Nanobody mutants against an antibiotic biosynthesis monooxygenase

The target is an antibiotic biosynthesis monooxygenase from Gammaproteobacteria.

Target sequence: MLAISARIEVASKDIAAYIAAAQSIIEPTHAEPGCHLYAIAVDINLPNVIWITEQWENDDALLAHLAMPHIAEFMAFCGTVEITDMNVIRYDLSAVGPLVLPEA

Starting nanobody, numbered sequentially along its chain: QVQLQESGGGLVQPGGSLRLSCAASGFIDDNSILSWVRQAPGEGREWVSAIMVVNGGAYYADSVKGRFTIARDNVKNTLYLLMDSLKSDDTAVYYCARIRPWGGSVSEFKIWGQGTQVTVSS

In silico complex, binder last:
Amino acid sequence: MLAISARIEVASKDIAAYIAAAQSIIEPTHAEPGCHLYAIAVDINLPNVIWITEQWENDDALLAHLAMPHIAEFMAFCGTVEITDMNVIRYDLSAVGPLVLPEA
Amino acid sequence: QVQLQESGGGLVQPGGSLRLSCAASGFIDDNSILSWVRQAPGEGREWVSAIMVVNGGAYYADSVKGRFTIARDNVKNTLYLLMDSLKSDDTAVYYCARIRPWGGSVSEFKIWGQGTQVTVSS
Repeated sequence: MLAISARIEVASKDIAAYIAAAQSIIEPTHAEPGCHLYAIAVDINLPNVIWITEQWENDDALLAHLAMPHIAEFMAFCGTVEITDMNVIRYDLSAVGPLVLPEA
Repeated sequence: QVQLQESGGGLVQPGGSLRLSCAASGFIDDNSILSWVRQAPGEGREWVSAIMVVNGGAYYADSVKGRFTIARDNVKNTLYLLMDSLKSDDTAVYYCARIRPWGGSVSEFKIWGQGTQVTVSS
């Protein structure tokens, strides 16, 4: 099980087009084998900053996702917008479950 | 470090054909997407076509479907765009790009060539 946290900063002139294109990949991604979570959000403080939160069954599921037609088309679109910063982090998950607070 | 160099642009009459080339120097990994993007004078950039390195899947913008063909020669490490039935609306500077969706930084995400001019005019 792995998670991805991506922070993407898009030039203000391009953010509306980026959001519209990004909306098109959400439903197809949810239908992919091994997709546990795929959510795209606008930062509440920075309207040109996008957060993507993902959770995948394993590396094979993630690699298959990167080869999907809807991802290829979205990435081709991303070649037309100015992305000014990008930070994509992988987390290897030892466990996943509801939050359980530590005992005091 | 990957570097990209376009060539094959020029002046052509409407209905004509051109083949653009993009020579890549350096390693192109399987997670890469190679694409053509164009920019006409006074307009924004428009993606034209893309090919996935991992499986050779080719994708086209609606404006060029049926007229343009993208191809890659793995041995020469070269991307091609075969353009048929050219129209005046195809006049633009054409760029090739390497896109790597999970490279971790902007410079690892997208690398551009310098561009080649295509002019379609009678």

The structures and binding effects described here may be plausible, but all are computed and none is measured.

What does I99L do in the nanobody's CDR3? Predicted binding is essentially unchanged, and the starting design remains the running best. Ile99 rests against the target's Met75, whereas leucine meets the target's Gly79, and the binder's Phe109 loses touch with target Cys78. A hydrophobic side chain of the same size seems to trade contacts for no net gain.

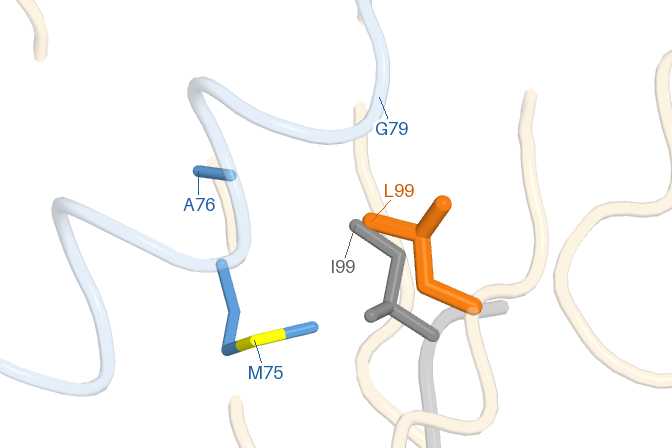
The I99L site, with the old side chain in gray, the new one in orange, and target residues Met75, Ala76 and Gly79 in blue. These views use one predicted model apiece and draw its polar contacts as dashes; some don't hold up in repeat predictions, and the text doesn't count them.

How does I99V fare at the same position? Computed binding goes down. The mutant cannot be placed reliably on the target, so its contacts are unknown. Valine keeps isoleucine's branching but is a carbon shorter, and it may fall short of the target's Met75.

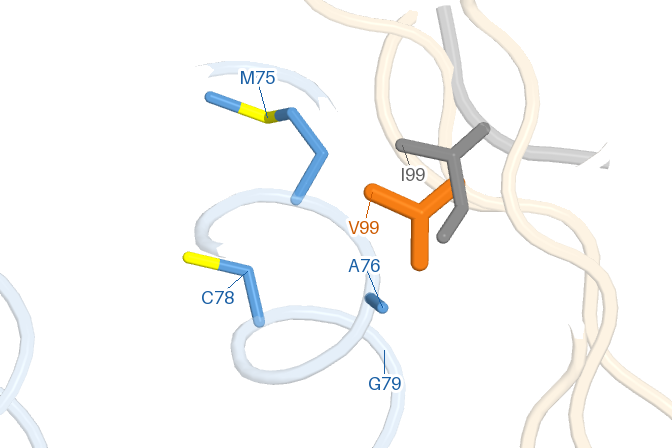
I99V beside the target's Met75, Ala76, Cys78 and Gly79.

What happens with G104F, further along CDR3? Predicted binding is greatly reduced. Gly104 only grazes the target's Met86 and Asn87, and with phenylalanine there is no dependable model of the complex. The ring may have too little room, or it may force the loop into another shape.

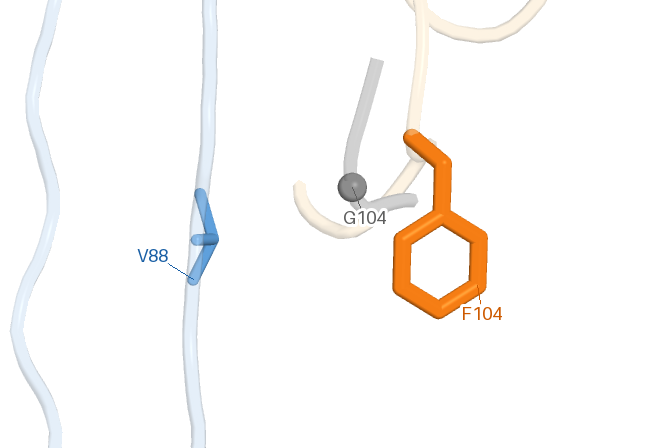
G104F shown with the target's Val88.

And G104A? This mutant is about level by the score, so the running best keeps its glycine. Alanine retains a faint contact with the target's Met86, though not with Asn87. Since a methyl group is tolerated, the trouble with phenylalanine probably lies more in its bulk than in the loss of glycine.

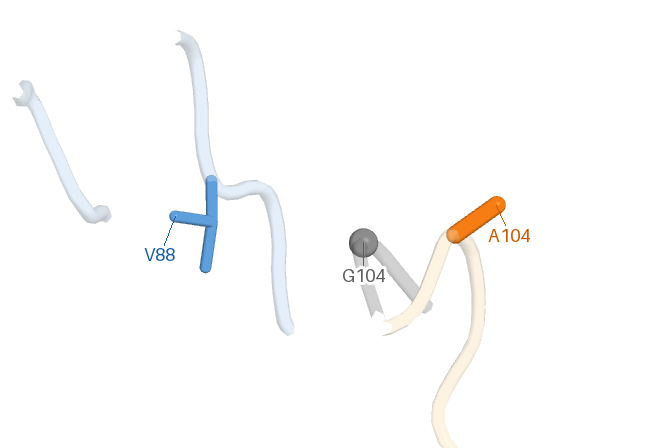
G104A shown with the target's Val88.

What is the effect of Y59M in CDR2? It is inferior by the score. Tyr59 lies across Pro69, Ala72 and Glu73 on a target helix, while the methionine mutant yields no trustworthy bound arrangement. A flat ring plausibly covers this stretch of helix better than a thin, flexible chain.

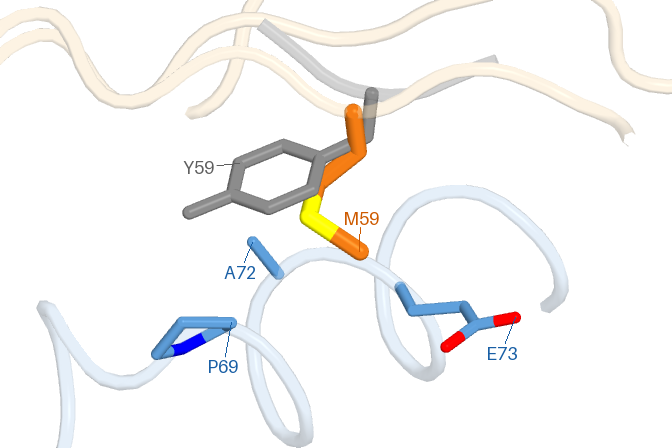
Y59M next to target residues Pro69, Ala72 and Glu73.

How do M52L in CDR2 and S105L in CDR3 perform together? The pair sends computed binding down. In the running best, Met52 sits against the target's Ala67 and Ala72, and Ser105 brushes the target's Met86. The mutant's placement is uncertain, so contacts cannot explain the loss, and neither leucine can be blamed alone.

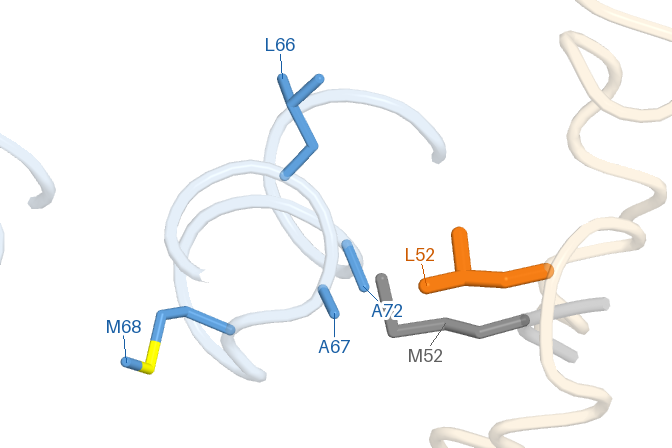
The M52L mutation with the target's Leu66, Ala67, Met68 and Ala72.

What follows from F109M in CDR3? Computed binding goes down sharply. Phe109 nestles among the target's Cys78, Ile83 and Met86, a hydrophobic patch spanning helix, loop and strand. No reliable complex emerges with methionine. Because both side chains are nonpolar, the result suggests that the patch needs the ring's breadth and rigidity as well.

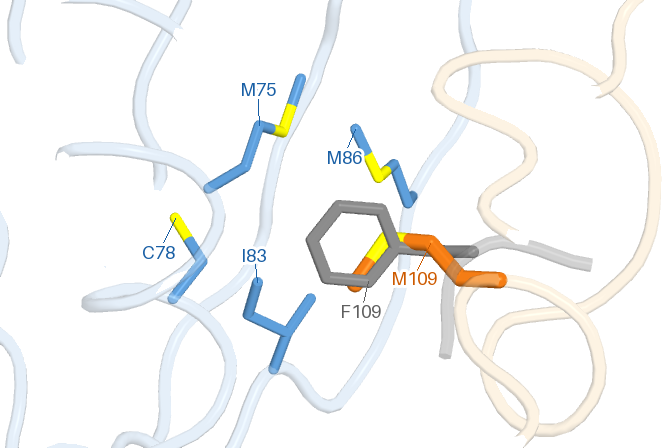
F109M among target residues Met75, Cys78, Ile83 and Met86.

What does W102Y change in CDR3? Predicted binding is improved, and this mutant becomes the running best. Trp102 leans on the target's Leu66. Tyrosine keeps that contact, reaches the target's Val88 and forms a hydrogen bond with the target's Glu54, while the neighboring binder residue Pro101 also comes against Leu66. The smaller ring with its terminal hydroxyl appears to suit a site where an acidic group lies among hydrophobic side chains.

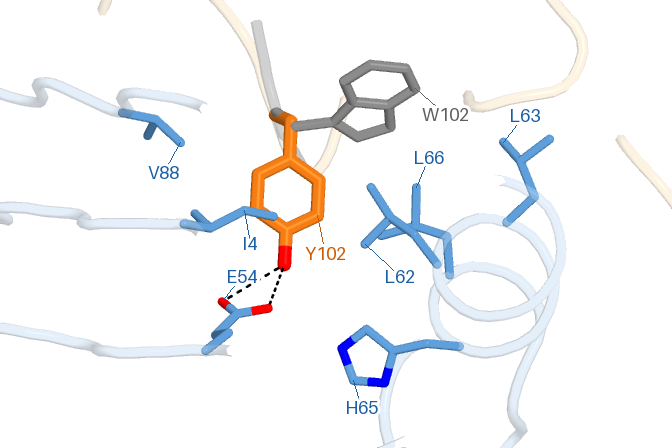
W102Y with surrounding target residues, including Glu54, His65, Leu66 and Val88.

What comes of adding M52Q and V54I, both in CDR2? Computed binding goes up, and both mutations join W102Y in the running best. Gln52 preserves methionine's packing against the target's Ala67 and Ala72 and adds hydrogen bonds to the target backbone at Leu66 and Ala67. The binder's Ile33 also gains contact with Ala72. Ile54, like the valine before it, only skims Ala67. The new hydrogen bonds are an attractive explanation, but this mutant cannot separate the two mutations.

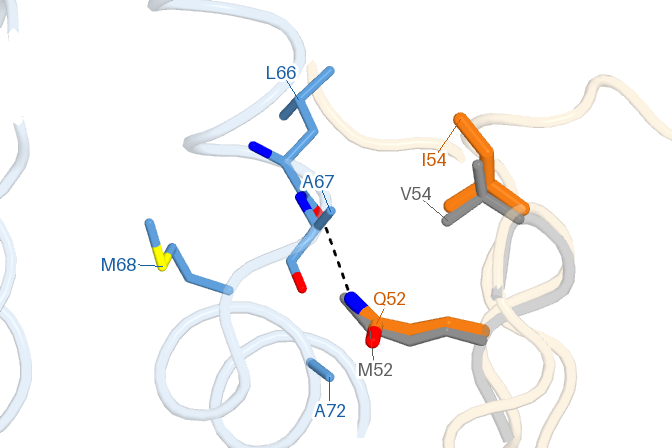
M52Q and V54I near the target's Leu66, Ala67, Met68 and Ala72.

How does Q52L compare, with Ile54 left in place? It is inferior to the running best by the score. Leucine still touches the target's Ala67 and Ala72, but its side chain cannot form hydrogen bonds to the backbone, and the contact between binder Ile33 and target Ala72 disappears. This supports the idea that glutamine's amide supplies something that nonpolar packing does not.

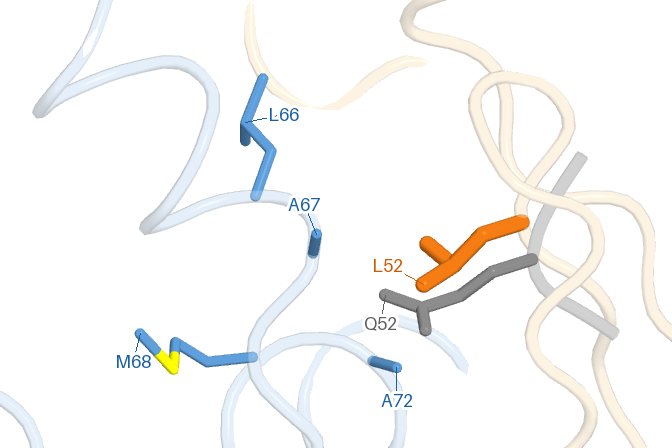
Q52L alongside target residues Leu66, Ala67, Met68 and Ala72.

What about Y59N in CDR2? Predicted binding is reduced by a wide margin, and the mutant's position on the target is unresolved. Asparagine is short and polar, so it probably cannot replace the surface that tyrosine lays over the target's Pro69, Ala72 and Glu73.

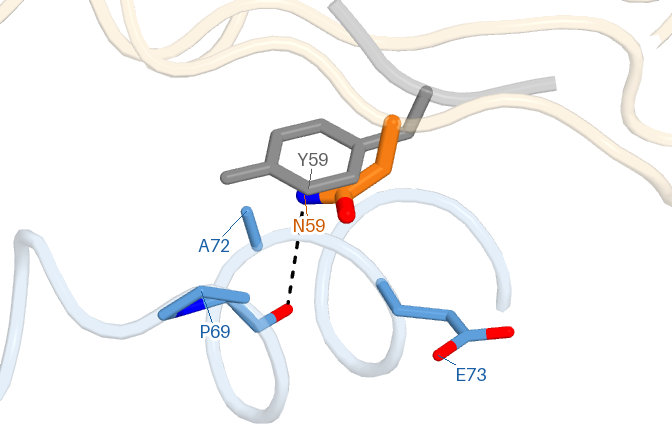
Y59N with the target's Pro69, Ala72 and Glu73.

And Y59L? Computed binding goes down here too, though less steeply. Leucine holds on to the target's Ala72 and Glu73 but misses Pro69. Nearby, the binder's Gln52 loses its hydrogen bond to target Leu66 and its packing against target Ala67. A nonpolar chain seems to be a partial substitute for the ring, which may also help seat the rest of CDR2.

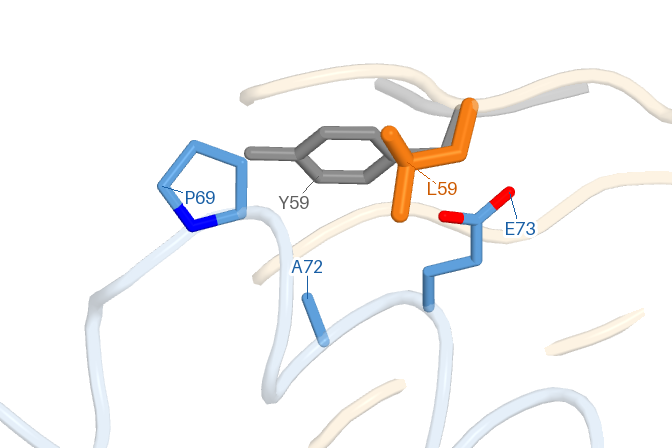
Y59L beside Pro69, Ala72 and Glu73 of the target.

What do I99Y and G103L do as a pair in CDR3? The mutant is far inferior by the score. Beforehand, Ile99 contacts the target's Met75, and Gly103 lies just within reach of the target's Met86 and Val88. Afterward, no bound structure can be assigned with confidence. Both mutations add bulk, so crowding is plausible, but it could come from either or both.

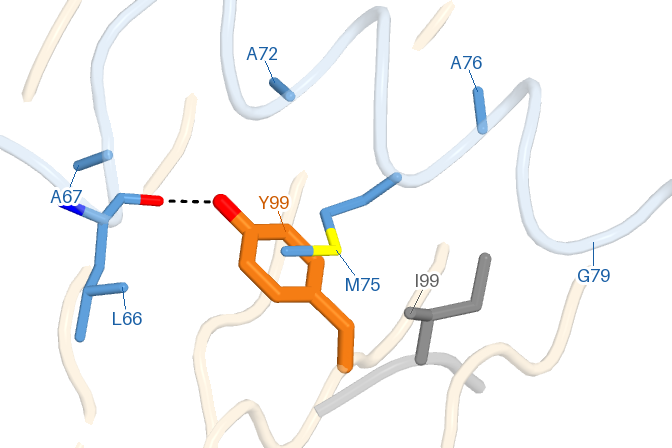
The I99Y mutation with target residues including Ala72, Met75, Ala76 and Gly79.

How does G103A fare on its own? It is superior by the score and is carried into the running best. Alanine touches the target's Met86 and Val88 as lightly as glycine does, so its own contacts do not explain the gain. Elsewhere, new hydrogen bonds reach the target backbone, from binder Gln52 to Met68 and from binder Lys110 to Gly79. Alanine allows fewer backbone shapes than glycine and may steady the loop in a useful one.

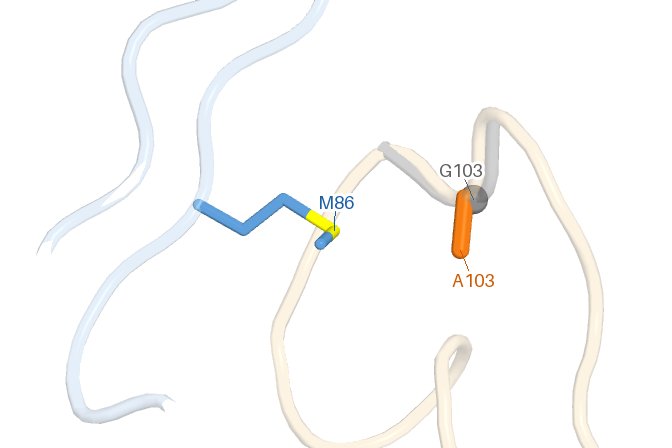
G103A shown with the target's Met86.

What happens when Y59M in CDR2 is combined with K110L in CDR3? Predicted binding is much reduced. Met59 reaches the target's Ala72 and Glu73 but gives up tyrosine's contact with Pro69. Lys110 rests on target Gly79 and forms hydrogen bonds to the backbone there and at Val81, whereas leucine merely brushes the target's Cys78 and Gly79. The bond from binder Gln52 to target Met68 also goes. Y59M alone costs less, which suggests that the lysine matters, although that comparison comes from an earlier running best.

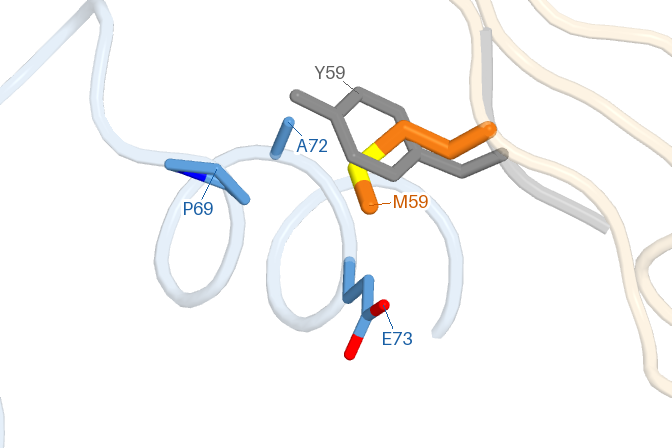
The Y59M mutation with target residues Pro69, Ala72 and Glu73.

What is the effect of Y102I in CDR3? Computed binding goes down a long way. In the current running best, Tyr102 is surrounded by the target's Ile4, Glu54, Leu62, His65, Leu66 and Val88, with hydrogen bonds to Glu54 and His65. Isoleucine retains only Leu62 and Leu66. The binder's Asn31 and Pro101 also part from Leu66, and its Gln52 loses the bond to target Met68. Isoleucine is probably too short to fill the pocket, and it has no hydroxyl for the polar partners there.

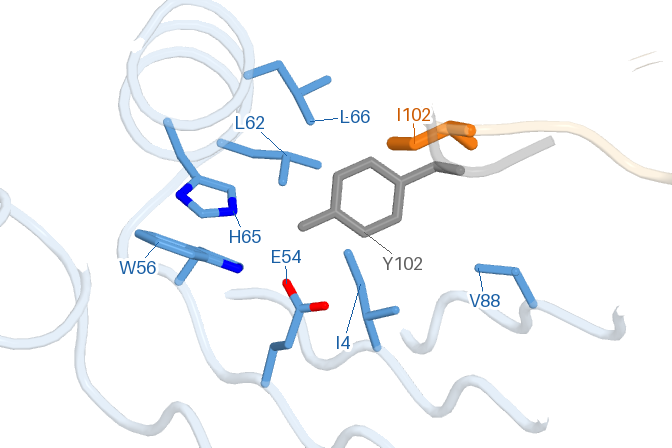
Y102I amid target residues including Ile4, Glu54, Leu62, His65, Leu66 and Val88.

What does I33M do in CDR1? Predicted binding is reduced. Methionine keeps isoleucine's contacts with the target's Ala72 and Met75 and extends to Ala76, but binder Gln52 no longer bonds to the backbone of target Met68. Touching more of the target is not necessarily a gain: the lost bond, or the cost of ordering a flexible side chain, may outweigh it.

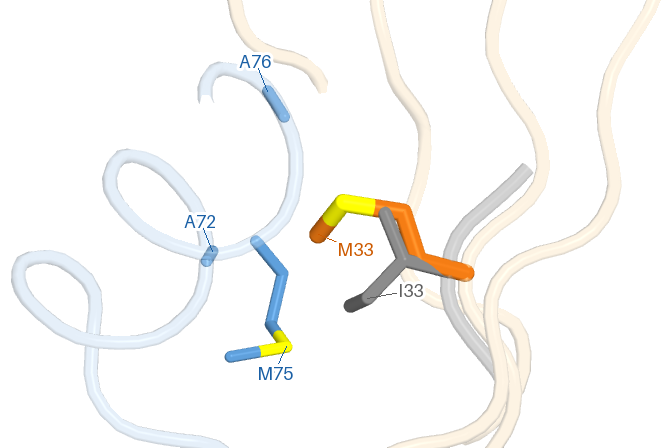
I33M against the target's Ala72, Met75 and Ala76.

How does V106L in CDR3 compare? It is inferior by the score, so valine stays. Val106 lies along the target's Ile83, Thr84 and Asp85, and leucine loses Asp85. In addition, binder Phe109 comes away from target Cys78, and binder Lys110 loses its hydrogen bond to target Gly79. The longer side chain may nudge this part of the loop out of place.

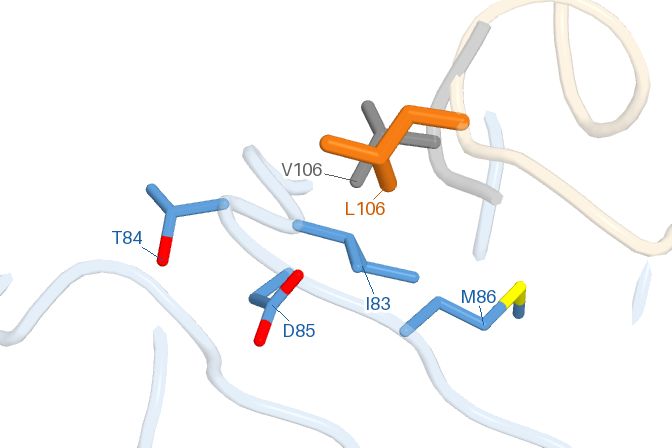
V106L along target residues Ile83, Thr84, Asp85 and Met86.

Which design is best overall? It is the one carrying M52Q, V54I, W102Y and G103A. Its predicted binding is greatly improved over the start, and its interface is modelled with confidence.

Its sequence is: QVQLQESGGGLVQPGGSLRLSCAASGFIDDNSILSWVRQAPGEGREWVSAIQVINGGAYYADSVKGRFTIARDNVKNTLYLLMDSLKSDDTAVYYCARIRPYAGSVSEFKIWGQGTQVTVSS

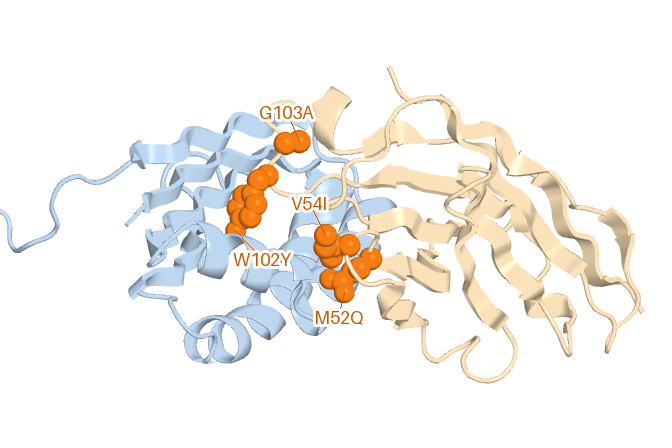
The whole final complex, with the target in pale blue, the binder in pale orange and the side chains that differ from the start as orange spheres.

What does this target want from a binder? The predictions favor aromatic side chains at binder positions 59, 102 and 109. Tyr59 covers the target helix at Pro69, Ala72 and Glu73. Tyr102 fills the pocket around the target's Leu66 and bonds to Glu54 and His65. Phe109 occupies the hydrophobic patch formed by the target's Met75, Cys78, Ile83 and Met86. The predictions also favor long polar side chains that can reach the target backbone: glutamine at 52 and, on less direct evidence, lysine at 110.

Around these anchors, compact hydrophobic residues do well in the models: isoleucine at 33, valine at 106, and isoleucine or leucine at 99, where valine seems too small. Alanine is preferred at 103, and either glycine or alanine serves at 104. The separate value of the binder's Ile54 is unknown. Its framework residues Val37, Arg45 and Trp47 meet the target around Thr80 but are never varied.

The changes to avoid, by these predictions, are replacing the anchoring rings with nonaromatic side chains, removing hydrogen bonds to the target backbone, lengthening the side chains at 33 or 106, and adding much bulk at 104 or, possibly, at 99 and 103.